The target is a ribosome recycling factor domain-containing protein from Bacteria candidate phyla.

Target sequence: MEFQEIINSIRPEIEILLADYKAELMKLRTGRLSPALIEDIEANCFGSLLPLKQMGSISSVGQRELLFTTWDKSYVEGAVAGIEQAGLGLSVRIDGPNIYLTAPALTEDSRKNLVLVLNKKKEEFFQELRRLRDKVWKTMQDKGQTGELREDDKFKGRDKLDEFTREQRDKMEEIAINKEKEIMA

Starting minibinder sequence: LEEMIEGVQRMIRMLPKMIEELKESGGDPEAKEAAIKMLQDMIKELMALLRILFEEQQRRERRRHRRHQ

Here is the predicted structure of the unmutated complex.
């Protein structure tokens, strides 16, 4: 009962962790391009920072190719700089106000490298999950020492905390498995 | 509608030139910075307007396409 309140106290942090994990895995591109990938990139427009979606139109012109057409060619240099600073590994070709963005074809070696990065990210987030679990366990131990939590309830709380942590780790593992299937497809 | 889009595009093209000329001019640094800020704000406003006009143009193109199918 009281130990469940302690476990519930970190639910907001767990939700943030899961959201951050999903966002990090989305950065591992599989070679399909959509306008959503670049539309929020900010570019310097002669001192004004604007997202690309406000500077022109973005469309898919191929499975691995986007077309970004700026409202005027004066802003192409700033837009290209913003895209390159985002570090998406896209090839850029300029034709007047038009910016063609191409993802390189994924080789078998590139797919293997993406899976290595995926697994590294997963392990980093598992370590953060463990840190949050240890923080909650420390709180239960402290309350056990002050008498706020009985020893039996402390160990029941530990078991429930470990079950809750395992559930979160299983969610992260499922997300990684699905991402690996996307990378290898 | 096309005339409005072209007019706004011309203004958007002129603003970088005006900013560069202002940066190279002499005068009070504070007044210069304020004027550049105004021009930068105009870039934001005109970009937003042009997005609205472009979306309306696209809507009119889609309506015309449906009528001929």
């Amino acid at each position: 009962m009281e130990f469940q309140e302690i476990i519930n106290s970190i639910r907001p942090e767990i939700e943030i962790l899961l959201a951050d994990y999903k966002a990090e895995l989305m950065k591992l591109r599989t070679g399909r391009l959509s306008p959503a990938l670049i539309e929020d990139i900010e570019a310097n427009c002669f001192g004004s920072l604007l997202p690309l979606k406000q500077m022109g139109s973005i469309s898919s012109v191929g499975q691995r190719e986007l077309l970004f057409t700026t409202w005027d060619k004066s802003y192409v240099e700033g837009a290209v700089a913003g895209i390159e600073q985002a570090g998406l590994g896209l090839s850029v070709r300029i034709d007047g106000p038009n910016i063609y963005l191409t993802a390189p074809a994924l080789t078998e070696d590139s797919r293997k490298n993406l899976v290595l990065v995926l697994n590294k990210k997963k392990e980093e987030f598992f370590q953060e999950l463990r840190r949050l679990r240890d923080k909650v366990w420390k709180t239960m131990q402290d309350k056990g020492q002050t008498g706020e939590l009985r020893e039996d309830d402390k160990f029941k709380g530990r078991d429930k905390l470990d079950e809750f942590t395992r559930e979160q780790r299983d969610k992260m593992e499922e997300i990684a498995i699905n991402k690996e299937k996307e990378i290898m497809a | 509608l096309e005339e409005m889009i072209e007019g706004v595009q011309r203004m958007i093209r002129m603003l970088p030139k005006m900013i560069e000329e202002l940066k190279e001019s002499g005068g009070d640094p504070e007044a210069k910075e304020a004027a550049i800020k105004m021009l930068q704000d105009m870039i934001k406003e005109l970009m937003a307007l042009l997005r609205i006009l472009f979306e309306e143009q696209q809507r009119r193109e889609r309506r015309r396409h449906r009528r001929h199918q």

However plausible they look, the structures and binding effects described here are all computed predictions, not measurements.

Trial 1 makes the mutation L15→S in the binder's first helix, where the leucine only grazes the target's Y75. The variant scores far below the starting design and is dropped. It can no longer be placed on the target with confidence. So light a contact hardly explains this, but the leucine may support the binder's own helical packing in a way that a small, polar serine cannot.

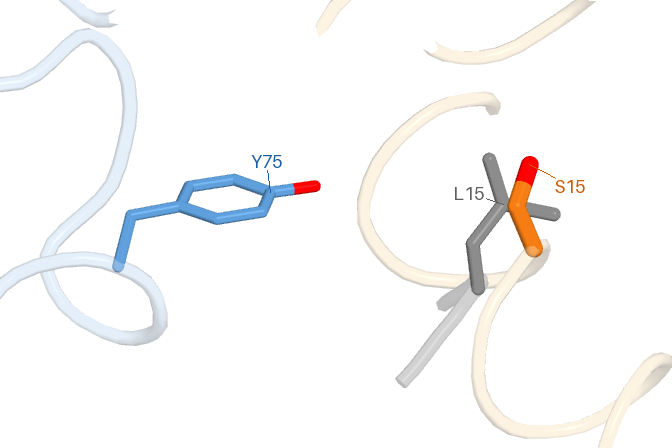
L15→S beside the target's Y75, with the old side chain in gray, the new one in orange and the target in blue. Each close-up shows one of several predicted models, with close polar atoms joined by dashes; a bond that most other predictions lack is treated as absent in the text.

Trial 2 combines G7→A and I12→V in the first helix with D41→V in the second. G7 has no lasting contact with the target, I12 rests against the target's Y75 and hydrogen-bonds to it through the backbone, and D41 brushes the target's S48. The modelled interface improves, and all three mutations are carried forward. The contacts at these positions are unchanged and do not explain the gain. Alanine favors a helix more than glycine does, which may help, but no single mutation can be credited.

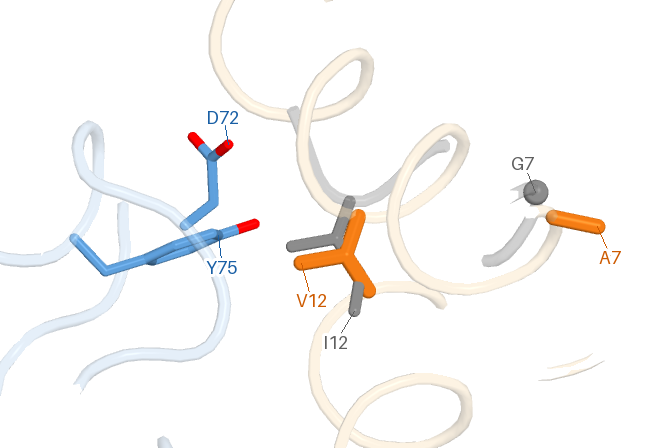
I12→V and G7→A, shown with the target's D72 and Y75.

Trial 3 tests L50→M in the binder's second helix, at a leucine that lies against the target's W71. The variant comes out ahead in the prediction and becomes the best design so far. Methionine touches the same tryptophan. Its unbranched, flexible side chain probably adapts more closely to the broad indole ring.

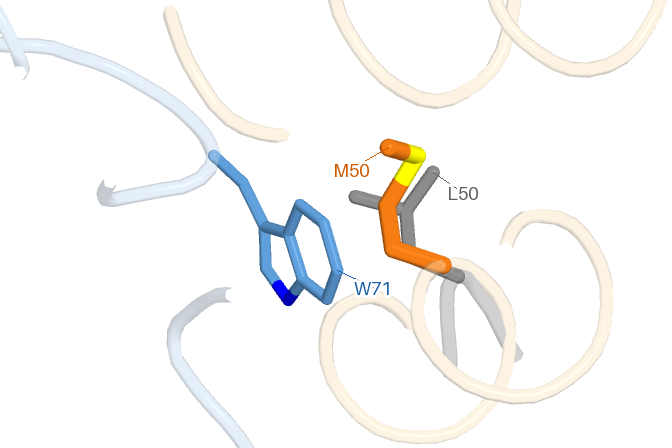
L50→M next to the target's W71.

Trial 4 introduces P16→H in the first helix, where the proline nestles against the target's F46, S74 and Y75. The variant ranks far worse than the best design so far, and no reliable binding geometry emerges. Proline's compact, nonpolar ring may fit against these aromatic residues in a way that the larger, more polar histidine cannot reproduce.

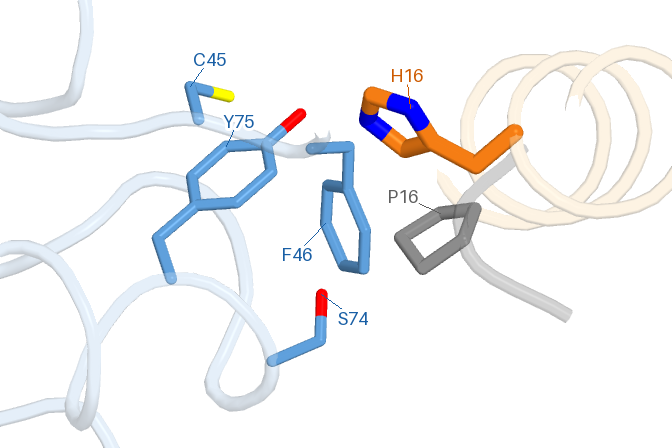
P16→H with the target's C45, F46, S74 and Y75.

Trial 5 brings together V12→F, R13→E and A48→L. The binder's V12 contacts the target's Y75, R13 forms a salt bridge with the target's D72, and A48 lightly touches the target's Q54. The modelled interface deteriorates sharply, and the mutations are discarded.

F12 keeps the interactions with Y75 and extends to the target's W71 and D72, while E13 merely skims D72 and S74, and L48 makes no consistent contact. Elsewhere, the binder's M47 and R51 pick up the target's Q54 and W71, respectively, but its Q40 loses a backbone hydrogen bond to the target's S48. Replacing a salt bridge with two neighboring negative charges is a likely cost, although the bulky phenylalanine or the leucine could also contribute.

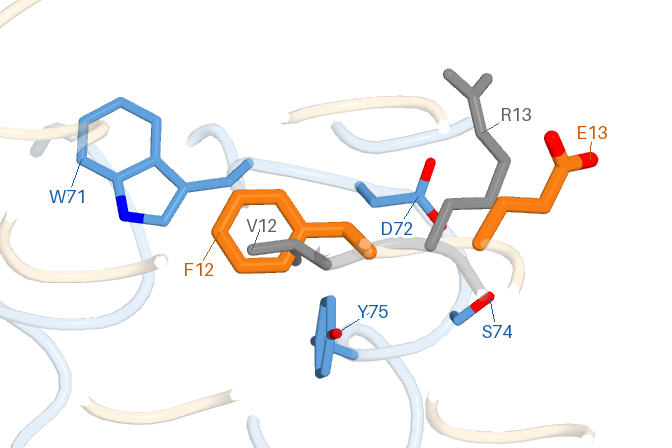
V12→F and R13→E among the target's W71, D72, S74 and Y75.

Trial 6 makes R51→Q in the second helix, where the arginine lies along the target's K53. The variant is inferior by the score, so arginine stays. Glutamine contacts the target's Q54 instead. Since arginine and lysine are both positive, their original contact is not a salt bridge, and arginine's value may lie in a side chain long enough to spread across the target's surface.

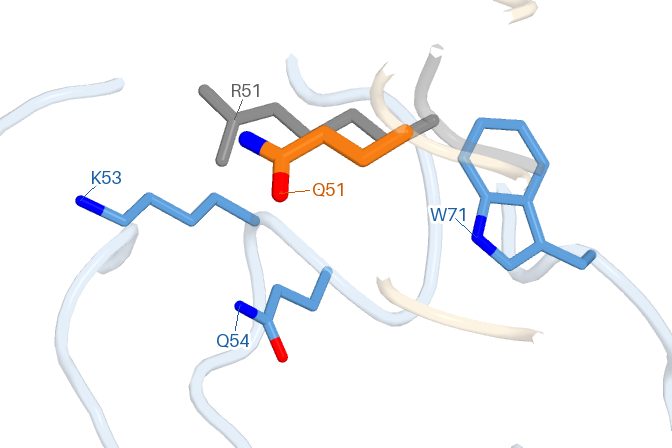
R51→Q near the target's K53, Q54 and W71.

Trial 7 tries F54→Y in the second helix, at a phenylalanine that sits against the target's S57 and W71. The variant scores about level with the best design so far and is not adopted. Tyrosine preserves both contacts. The shared aromatic ring seems to do the work, with the added hydroxyl tolerated but bringing no evident benefit.

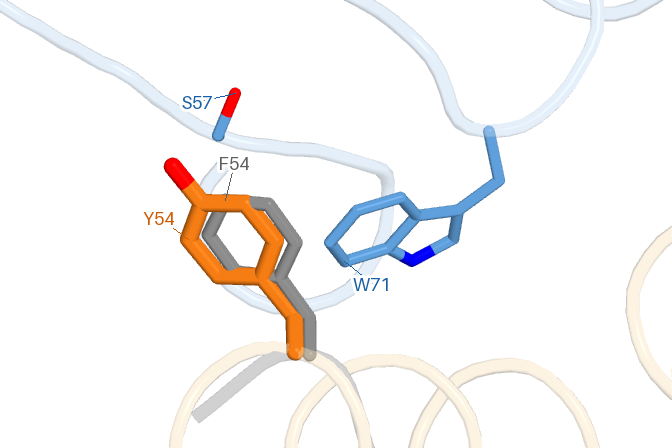
F54→Y alongside the target's S57 and W71.

Trial 8 changes the second helix with M47→N, M50→L and R51→E. The binder's M47 spans the target's L50, M55, W71 and Y75, its M50 meets W71, and its R51 meets K53. The variant comes out far behind in the prediction and is set aside.

N47 still touches W71 and Y75 and adds a hydrogen bond to Y75, but it no longer reaches the target's L50 or M55. The binder's L50 and E51 both contact W71. Farther away, the binder's Q9 and I43 gain contacts with the target's D72 and F46, respectively. However, V12 loses its backbone hydrogen bond to Y75, P16 its contact with Y75, and Q40 its hydrogen bond to the F46 backbone. A short, polar asparagine probably fills this hydrophobic site poorly. Still, the trial also reverses the favorable L50→M and removes R51, so the loss cannot be assigned to position 47 alone.

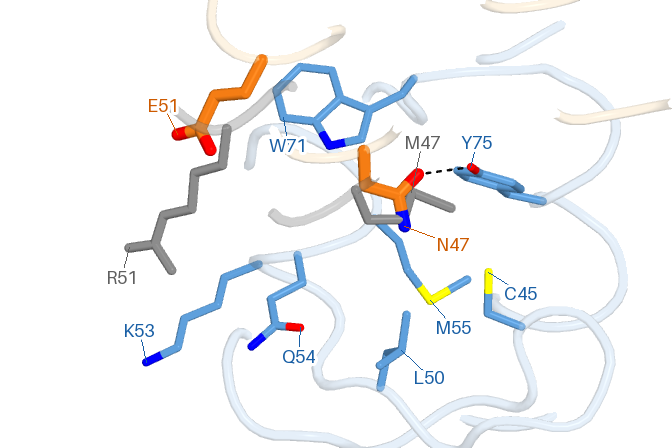
M47→N and R51→E with the target's C45, L50, K53, Q54, M55, W71 and Y75.

Trial 9 combines E20→A in the first helix with Q40→Y and I43→T in the second. E20 grazes the target's F46, and I43 leans on the target's Y75. Q40 lies against the target's F46 and G47, hydrogen-bonds to the F46 backbone, and uses its own backbone to bond with S48. The variant ranks far worse, and its position on the target becomes uncertain. Tyrosine may be unable to copy glutamine's hydrogen bonding, and threonine offers Y75 less nonpolar surface, but the three effects cannot be separated.

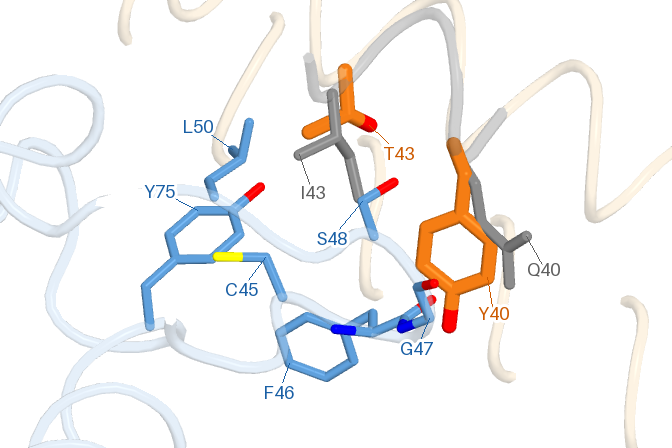
Q40→Y and I43→T, overlaid on the earlier design's pose, with the target's C45, F46, G47, S48, L50 and Y75.

Trial 10 makes P16→V, replacing the proline that meets the target's F46, S74 and Y75. The variant scores far below the best design so far, with no dependable arrangement of the complex. Valine is nonpolar and close to proline in size, so those properties alone appear insufficient. The ring's shape, or the constraint it puts on the backbone, may be what matters.

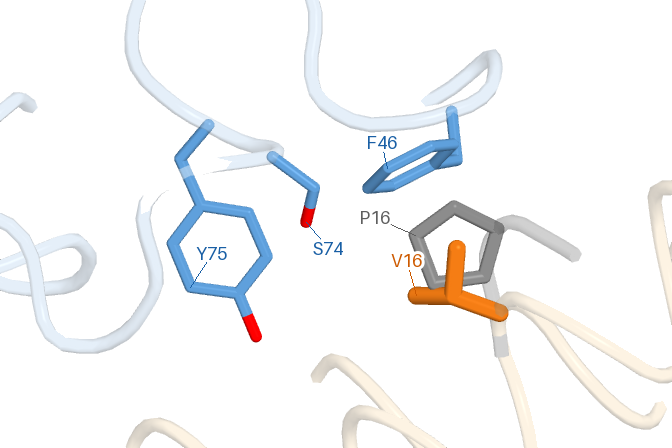
P16→V facing the target's F46, S74 and Y75.

Trial 11 tests P16→A at the same contact with the target's F46, S74 and Y75. The variant is greatly inferior by the score, and the prediction cannot settle on how it docks. Alanine is unlikely to crowd the site and normally suits a helix much better than proline does. This suggests that the interface depends on proline's particular geometry more than on a regular helix here.

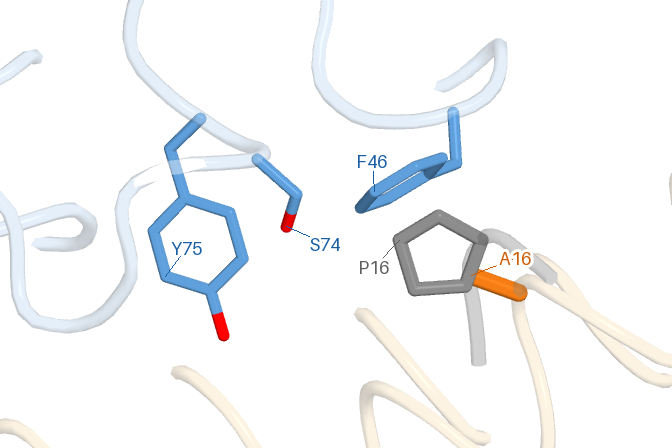
P16→A beside the target's F46, S74 and Y75.

Trial 12 introduces M50→I, where the binder's methionine rests against the target's W71. The variant falls far behind in the prediction and has no trustworthy placement on the target, so methionine stays. Isoleucine is also hydrophobic, but it branches right next to the backbone. The order of preference, methionine over leucine over isoleucine, suggests that branching becomes harder to accommodate here the closer it lies to the helix.

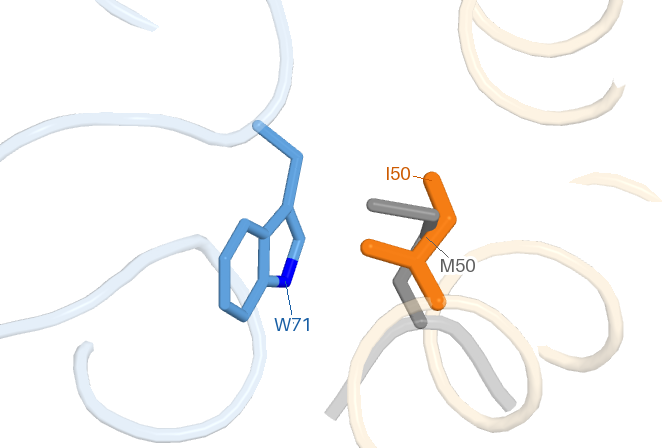
M50→I at the target's W71.

Trial 13 makes F54→L, at the ring that contacts the target's S57 and W71. The modelled interface deteriorates greatly, and phenylalanine is retained. Leucine still touches W71 but loses S57. Given that tyrosine is tolerated, the site probably needs the reach and flat face of a six-membered aromatic ring, which leucine lacks.

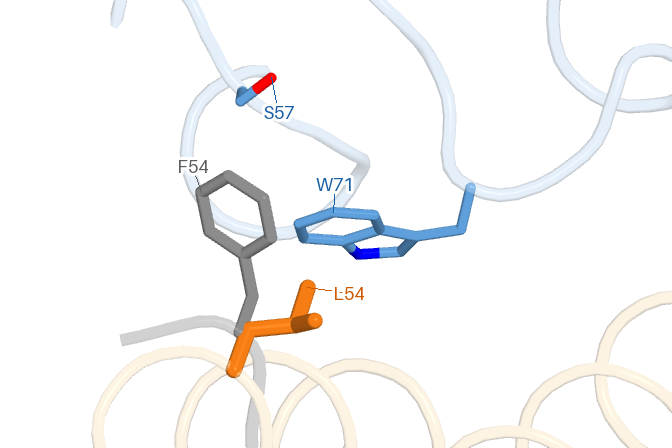
F54→L with the target's S57 and W71.

Trial 14 tries E20→L, at a glutamate in only faint contact with the target's F46. The variant ranks about the same as the best design so far, which keeps its glutamate. Leucine's contact with F46 is just as faint. The position seems too peripheral for a hydrophobic side chain to bury much useful surface.

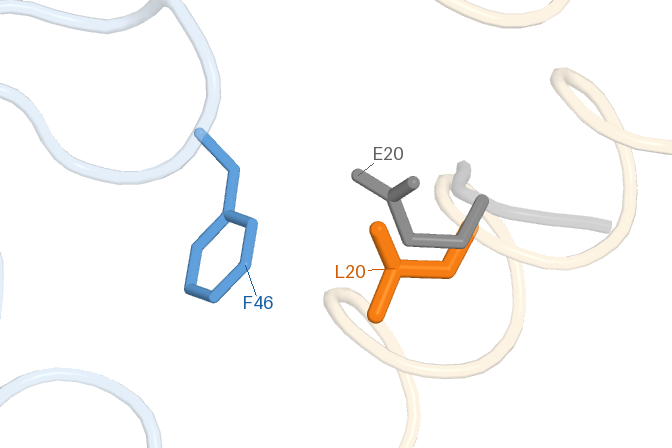
E20→L near the target's F46.

Trial 15 combines P16→N, Q40→R and F54→W. The binder's P16 touches the target's F46, S74 and Y75, its Q40 engages the stretch from F46 to S48, and its F54 meets S57 and W71. The variant scores far below the best design so far and yields no convincing bound structure. Judging by the earlier substitutions at position 16, losing proline could be enough to explain this. The trial therefore says little about arginine at 40 or tryptophan at 54 individually.

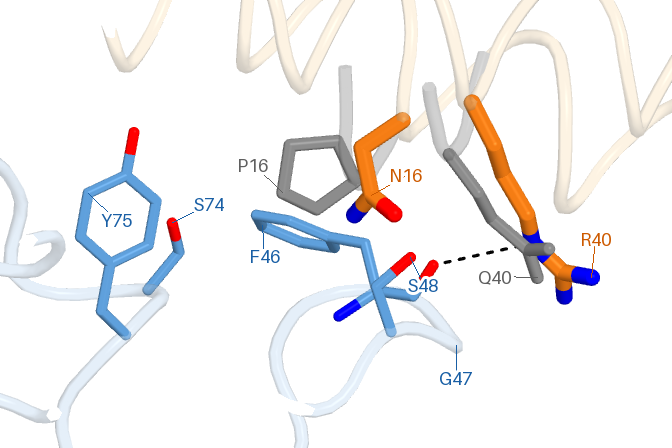
Q40→R and P16→N with the target's F46, G47, S48, S74 and Y75.

Trial 16 tests V12→L, where the valine lies against the target's Y75 and makes a backbone hydrogen bond to it. The variant is superior by the score and becomes the best design so far. Leucine keeps both interactions and also reaches the target's W71. It probably fills the space beside the two rings better than valine, and it is more favorable in a helix. Phenylalanine also reaches W71 in trial 5, but it is bulkier, and the accompanying mutations obscure its effect.

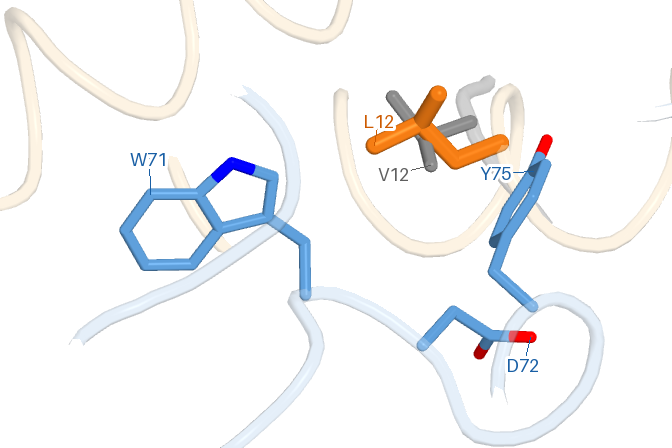
V12→L among the target's W71, D72 and Y75.

Trial 17 makes P16→F, at the proline that now contacts the target's F46 and Y75. The variant ranks far worse, with no well-defined docking, and proline stays. An aromatic side chain might seem a natural partner for these rings, but it fares poorly just as the smaller replacements do. This again points to proline's shape or its effect on the backbone.

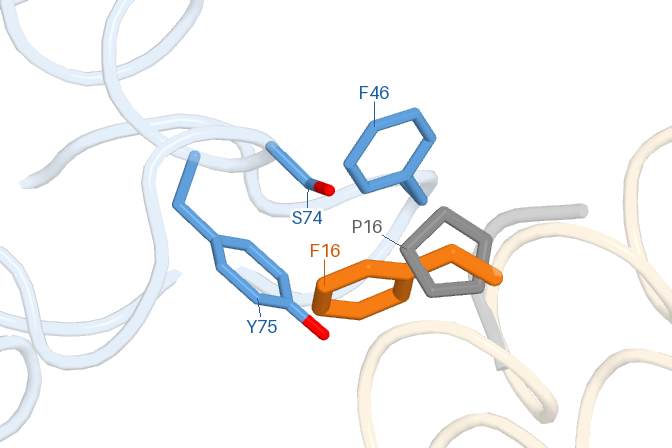
P16→F, overlaid on the earlier design's pose, with the target's F46, S74 and Y75.

The best design overall is the one from trial 16. It differs from the start by G7→A, I12→L, D41→V and L50→M, ranks far better than the starting design, and has a confidently predicted interface.

Final sequence: LEEMIEAVQRMLRMLPKMIEELKESGGDPEAKEAAIKMLQVMIKELMALMRILFEEQQRRERRRHRRHQ

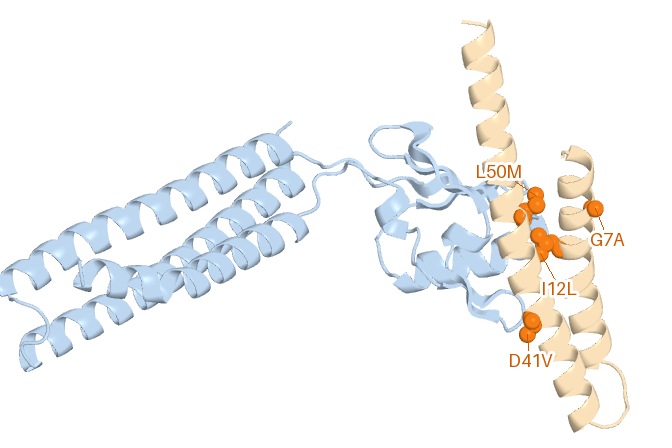
The whole final complex, with the target in pale blue, the binder in pale orange and the side chains that differ from the start as orange spheres.

The predictions favor a binder that covers the target's W71, Y75 and F46 with closely fitted nonpolar side chains. The best-supported choices are leucine at binder position 12, spanning W71 and Y75; proline at 16, against F46 and Y75; methionine at 50, against W71; and phenylalanine or tyrosine at 54, reaching W71 and S57. The binder's I43 and M47 complete this hydrophobic surface, although they are changed only in combination with other mutations. The predictions also favor keeping L15 and the long R51, which contacts W71 in the final model.

Around this core, the modelled binder uses Q9 to hydrogen-bond to the W71 backbone, R13 to form a salt bridge with D72, Q40 to hydrogen-bond to the F46 backbone and S48, and K44 to lie against the target's S48 and L50. These are reasonable to preserve, though none is tested alone.

The predictions argue against replacing P16, or putting serine at 15, isoleucine at 50, glutamine at 51 or leucine at 54. More tentatively, they disfavor a negative charge facing the target's D72 and short polar residues at binder positions 43 and 47. Hydrophobicity alone brings no predicted gain at the peripheral position 20, and in the core it appears to help only when the shape fits.